The binder covers a helical surface on an NTR domain-containing protein from Mytilus galloprovincialis. One part of this surface is largely hydrophobic, and the other mixes aromatic side chains with lysine and arginine. The binder is a 78-residue minibinder. All structures and binding effects described here are computed, not measured.

Target sequence: MAKYSMTYLMSAYILCGVWEMSKMQKRKFCRATFVIRGKVTGGRTLPEFQHKKEEAEFQVYANYKKKVPNVIKVRTDRDACGFSFQKGVEYLMSGTVRRSRYGVIYETNSCLWNDKWQNIKYGTQRKLKSGWFAKKCD

Starting design: DELDPEDIIDFAIDVAEAILSSPALRELFREFSSDVPAPPGEIAVPVPALGIRLFINDDERSLRVVTEDGDEVLIDLV

Folding the sequences together gives this model.
């Protein structure tokens, strides 16, 4: 049996890590109802009777899963389970949809896929645009 | 799950970005690239599990994916 060079061992290790990262991203994508690229245009703390959740307003630039309106308001918890959005910053963000008698409620948390768009690698952006993640759900 | 040809390209891109994101990995592949000859200015990365070789140009932010049969795909990473 021929022995592998150092580069072969190094590339196998990297591929394994990339494979595991891709599985985690796929899992997060598939758990979410919607996945968007958008910019935070505003925010507020909701009243006490809504447990002072945070609400961020997004201008939607792209939809990667379920279609949502061009502007949505997304709720999240204020504690460690929530996600803190910065006004004026562009994000990849994802969430779930809950229907109420007064309309559709968009929600997210720290366990879903949320990150500044500048942190999203080109390969991930390419997979989002091509529908690669959506094809891998079920 | 089986990988189709588009999956191979997607993982090749992910591998290239992982290497480009790490100065230590770039230097290691340059140091040990004598196993896979590359033009000047490129980092050669064999990926036998995918049946390909990668040639990464950090300056141009480009990736050449070469199969065992010699087929080549050029990808811009920007």
């Amino acid at each position: 049996m021929a022995k592998y060079s150092m580069t072969y061992l190094m590339s196998a290790y990297i591929l394994c890590g990339v494979w595991e990262m891709s599985k985690m991203q796929k899992r997060k994508f598939c758990r979410a109802t919607f996945v968007i690229r958008g910019k935070v245009t505003g925010g507020r703390t909701l009243p006490e009777f809504q447990h002072k959740k945070e609400e961020a307003e997004f201008q939607v630039y792209a939809n990667y899963k379920k279609k949502v309106p061009n502007v949505i308001k997304v709720r999240t918890d204020r504690d460690a389970c929530g996600f803190s959005f910065q006004k004026g910053v562009e994000y990849l963000m994802s969430g779930t949809v809950r229907r109420s008698r007064y309309g559709v409620i968009y929600e997210t948390n720290s366990c879903l896929w949320n990150d500044k768009w500048q942190n999203i690698k080109y390969g991930t952006q390419r997979k989002l645009k091509s529908g690669w993640f959506a094809k891998k759900c079920d | 799950d089986e990988l189709d040809p588009e999956d191979i390209i997607d993982f090749a891109i992910d591998v290239a970005e992982a290497i480009l994101s790490s100065p230590a990995l770039r230097e290691l592949f340059r140091e040990f690239s004598s196993d896979v000859p590359a033009p000047p200015g490129e980092i050669a990365v064999p990926v036998p599990a995918l049946g390909i070789r990668l040639f990464i140009n950090d300056d141009e932010r480009s990736l050449r994916v070469v199969t065992e049969d010699g087929d080549e795909v050029l990808i811009d990473l920007v």

## Step 1: position 10

Binder D10, in helix 1, forms a salt bridge with target R126 and rests against K127. What does D10F do?

The edit is predicted to be beneficial and enters the running best. F10 packs against target R126, K127 and W132. The tryptophan and the long hydrocarbon stems of the basic residues probably offer a ring enough surface to repay the lost salt bridge.

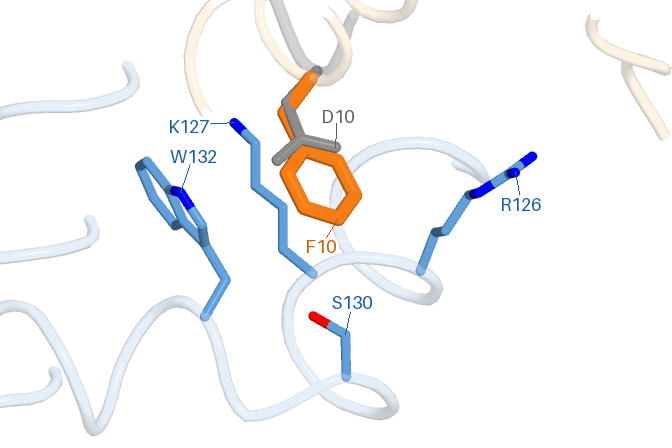
D10F near target R126, K127 and W132, with the old side chain gray, the new one orange and target residues blue. Only one of the repeated predictions is pictured each time, with dashes for its possible hydrogen bonds; the text goes by what most predictions agree on, which may be fewer bonds.

## Step 2: position 13

Binder I13, also in helix 1, lies against target R126. How does I13Q fare?

It is a poorer predicted binder and is dropped. Q13 touches target G123 and hydrogen-bonds to R126, but binder E17 loses its packing and backbone hydrogen bond with target Y122. The new polar contact apparently does not make up for that disturbance.

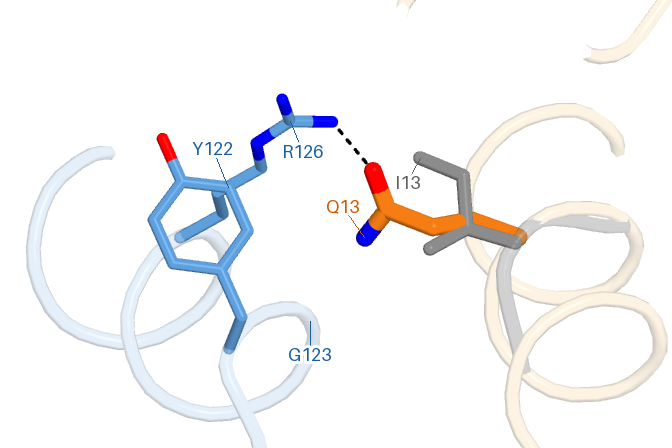
I13Q beside target Y122, G123 and R126.

## Step 3: position 6

Early in helix 1, binder E6 touches target W132 and pairs with K135. What follows from E6L?

The variant underperforms in silico and is set aside. L6 still reaches target W132 but cannot form the salt bridge, which suggests that the charge is useful here.

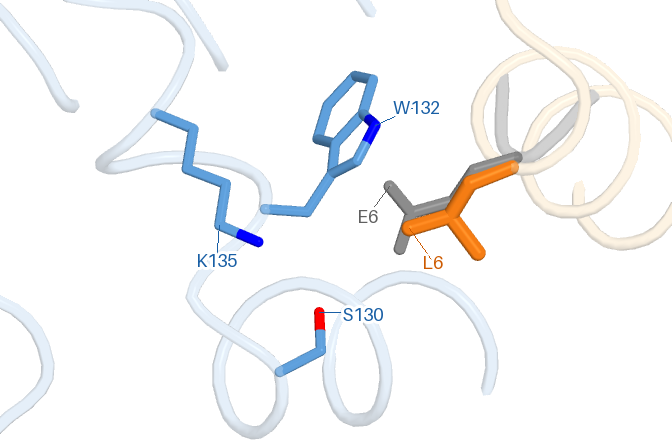
E6L with target W132 and K135.

## Step 4: position 17

Binder E17, in helix 1, packs against target Y122 and hydrogen-bonds to the backbone of Y122 and G123. What is the effect of E17N?

It is predicted to destabilize the complex greatly and is not kept. N17 only grazes target G123. The shorter, neutral side chain probably cannot reach and hold the backbone as glutamate does.

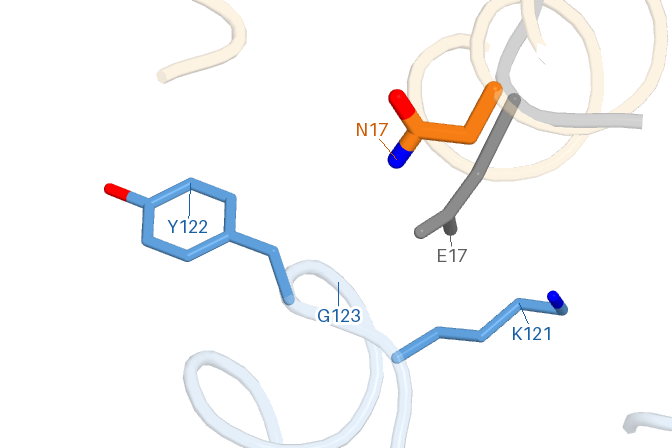
E17N next to target K121, Y122 and G123.

## Step 5: position 15

Within helix 1, binder V15 sits against target I14 and L15. What happens with V15P?

The edit is predicted to be strongly deleterious and is discarded. No reliable binding arrangement emerges. Proline lacks a backbone amide hydrogen and probably distorts the helix that supplies much of the interface.

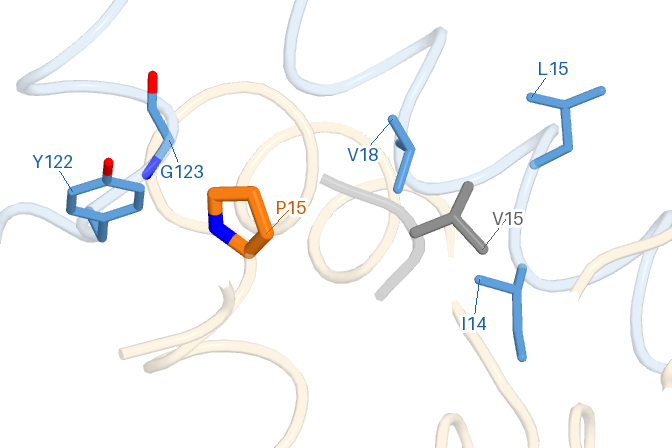
V15P, overlaid on the earlier design's pose, near target I14, L15 and V18.

## Step 6: position 31

Binder E31, in helix 2, only brushes target K3. What does E31Q bring?

The variant outperforms in silico and becomes the running best. Q31 makes no lasting contact with the target, although binder D35 now touches target K3. The contacts do not clearly explain the gain.

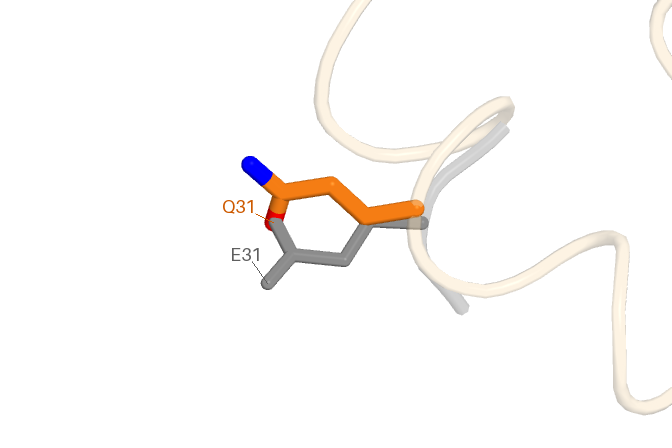
E31Q, with no target residue near enough to draw.

## Step 7: position 14

Binder D14, in helix 1, touches target V18 and forms a salt bridge with K127. How does D14E compare?

It is predicted to be neutral, so the running best retains D14. E14 preserves both interactions and adds packing against target K127. Either acid seems able to serve.

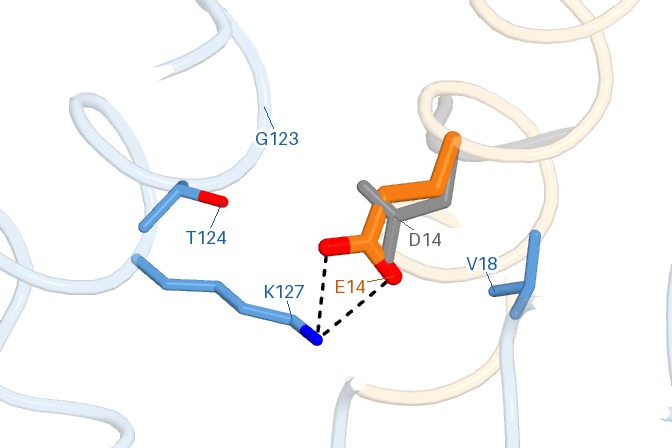
D14E with target V18, T124 and K127.

## Step 8: positions 14, 28, 35 and 78

Binder D14 contacts target V18 and K127, and L28, in helix 2, contacts target M10. In the binder's loops, D35 touches target K3 and V78 skims target Y122. What comes of D14E+L28F+D35E+V78N?

The set is predicted to stabilize the complex, and all four edits are carried forward. E14 keeps the salt bridge, while F28 spreads over target M6, T7 and M10. Binder L25 also reaches target M10, whereas E35 and N78 make only glancing contact. Fuller hydrophobic packing by helix 2 is a plausible cause, but no single edit can be credited.

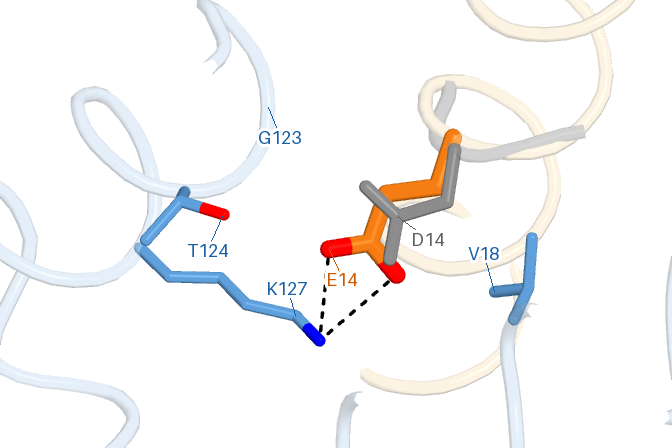
D14E, one edit of this set, near target V18 and K127.

## Step 9: positions 3, 10, 46 and 49

Binder loop residues L3 and A49 touch target W19 and, faintly, L15, respectively. Binder F10 covers target R126, K127 and W132, while P46, in strand 1, lies on target T7 and Y8 and makes a backbone hydrogen bond to S11. How does L3V+F10D+P46I+A49I fare?

It is a much poorer predicted binder and is rejected. V3 holds target W19 and I49 packs against target L15, but I46 loses target T7. D10 regains its salt bridge while giving up target W132, and binder E6 loses target W132 and K135. Undoing step 1 probably contributes, though the edits are not separated.

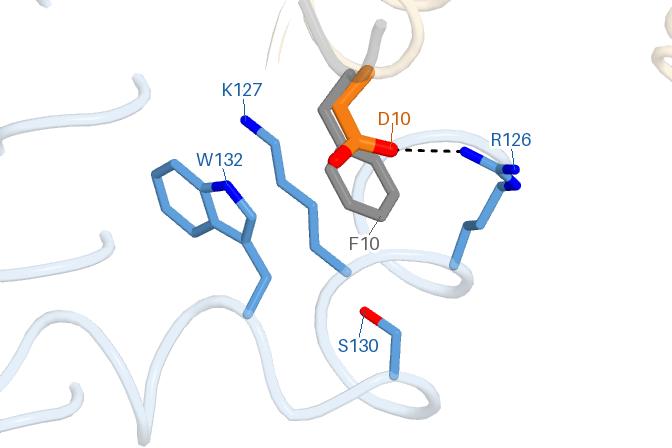
F10D beside target R126, K127 and W132.

## Step 10: positions 6, 10, 14 and 76

Binder E6 and E14 pair with target K135 and K127, respectively, and F10 lies against target R126, K127 and W132. Binder D76, in strand 4, has a backbone hydrogen bond to target Y122. What does E6D+F10M+E14K+D76I do?

The combination is predicted to be severely deleterious and is dropped. The model cannot place the binder with confidence. Repulsion between binder K14 and target K127 is one possible cause among several.

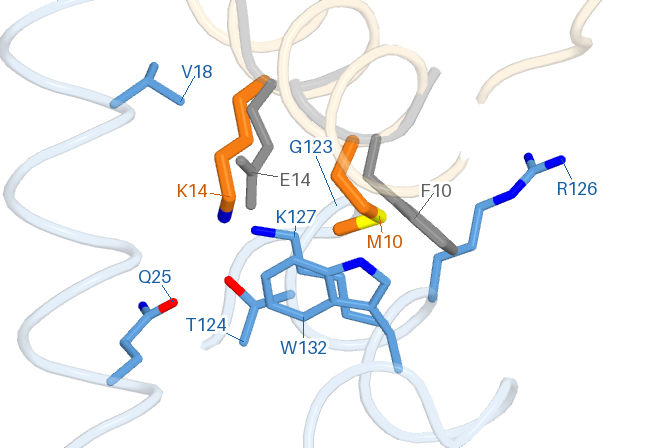
F10M and E14K, superimposed on the earlier design's pose, near target V18, R126, K127 and W132.

## Step 11: position 46

Binder P46 rests on target T7 and Y8, and its backbone bonds to S11. What about P46A?

It underperforms in silico, so proline stays. A46 retains target Y8 and the hydrogen bond but loses T7. The ring may supply both extra packing and useful rigidity.

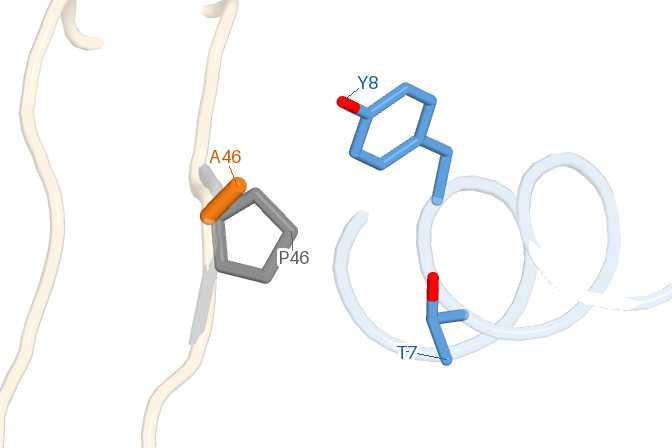
P46A with target T7 and Y8.

## Step 12: position 36

Binder V36 sits in a loop without persistent target contact. What is the result of V36L?

The edit is predicted to be neutral and is not adopted. L36 likewise stays off the target, which probably explains the indifference.

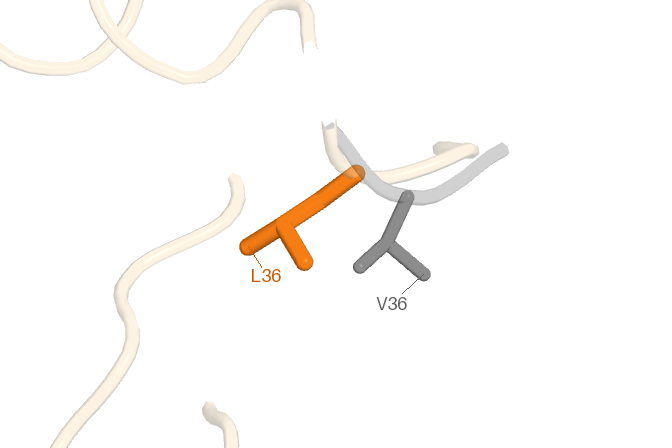
V36L, with no target residue within drawing range.

## Step 13: positions 7, 10, 14 and 32

In helix 1, binder D7 hydrogen-bonds to target W132 and pairs with K136, while F10 and E14 both contact target K127 and its surroundings. Binder F32, in helix 2, lightly touches target T7. How does D7L+F10Q+E14W+F32N compare?

It is predicted to destabilize the complex severely and is discarded. The binder's placement becomes uncertain. Removing acids and the F10 ring from the target's basic patch may be responsible, but the blame cannot be divided.

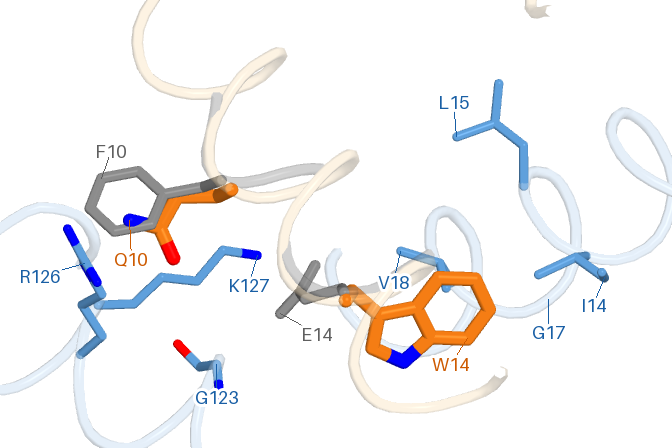
E14W and F10Q, laid over the earlier design's pose, near target V18, R126 and K127.

## Step 14: position 14

Binder E14 packs against target V18 and K127 and forms a salt bridge with the latter. What does E14H change?

The variant is a far poorer predicted binder and is not kept. H14 touches target V18, G123 and K127, but an ordinary hydrogen bond replaces the salt bridge. Binder V15 and I19 also lose target I14. A mostly neutral histidine seems unable to anchor the helix as an acid does.

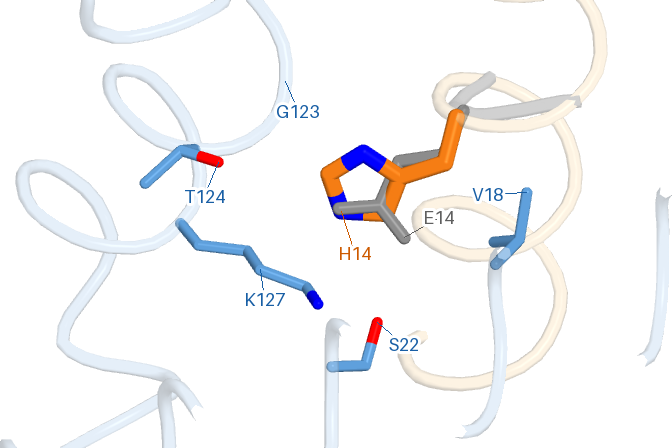
E14H among target V18, G123 and K127.

## Step 15: positions 3, 14, 50 and 58

Binder E14 contacts target V18 and K127. Among the binder's loop residues, L3 touches target W19, L50 touches target L15, and D58 has no stable contact. What follows from L3P+E14Q+L50F+D58P?

The set underperforms badly in silico and is rejected. P3 keeps target W19, F50 shifts from target L15 to W19, and P58 remains off the interface. Q14 only hydrogen-bonds to target K127. The lost charge may matter, though this step cannot isolate it.

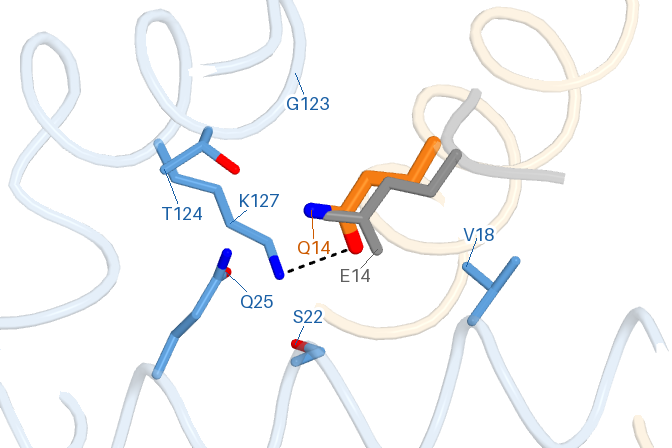
E14Q, one edit of this set, near target V18, T124 and K127.

## Step 16: position 14

The running best still has E14 against target V18 and K127. What does E14Q do alone?

It is predicted to be strongly deleterious, and glutamate stays. Q14 hydrogen-bonds to target T124 and K127 but loses V18, while binder V15 and I19 again leave target I14. Glutamine is nearly the same size as glutamate, so the missing charge is the likely cause. This edit alone could account for a large loss like that in step 15.

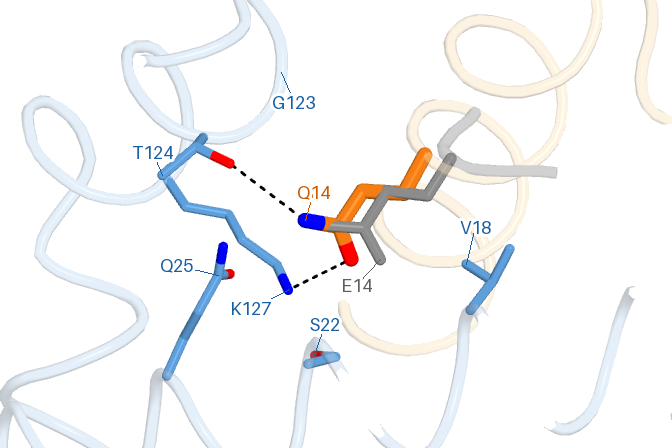
E14Q beside target V18, T124 and K127.

## The resulting design

The overall best comes from step 8 and carries D10F+D14E+L28F+E31Q+D35E+V78N. It is a far better predicted binder than the starting design, and its interface is modelled with confidence.

Final design: DELDPEDIIFFAIEVAEAILSSPALREFFRQFSSEVPAPPGEIAVPVPALGIRLFINDDERSLRVVTEDGDEVLIDLN

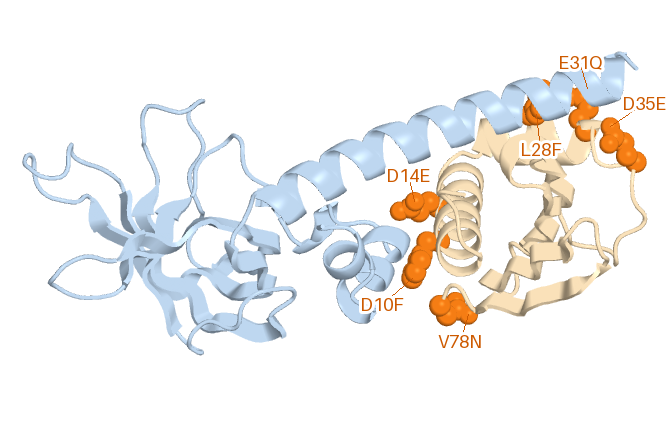
The final complex, with the target pale blue, the binder pale orange and side chains that differ from the start as orange spheres.

## What this target wants

Along the target's basic patch, the predictions favor an acid at binder position 14, either aspartate or glutamate, facing target K127. They also favor binder E6 facing target K135 and E17 reaching the backbone of target Y122 and G123. Not every salt bridge is preferred: at binder position 10, phenylalanine against target R126, K127 and W132 outperforms aspartate in silico. Isoleucine is favored over glutamine at binder position 13.

On the hydrophobic side, the modelled interface relies on binder F11, V15, I19, L25, F28 and F29 covering the target helix from M6 to S22, with binder P46 against target T7 and Y8. Most of these positions are not tested individually. The predictions argue against removing the charge at binder positions 6 or 14, putting asparagine at 17, trimming P46 to alanine, or placing proline within helix 1.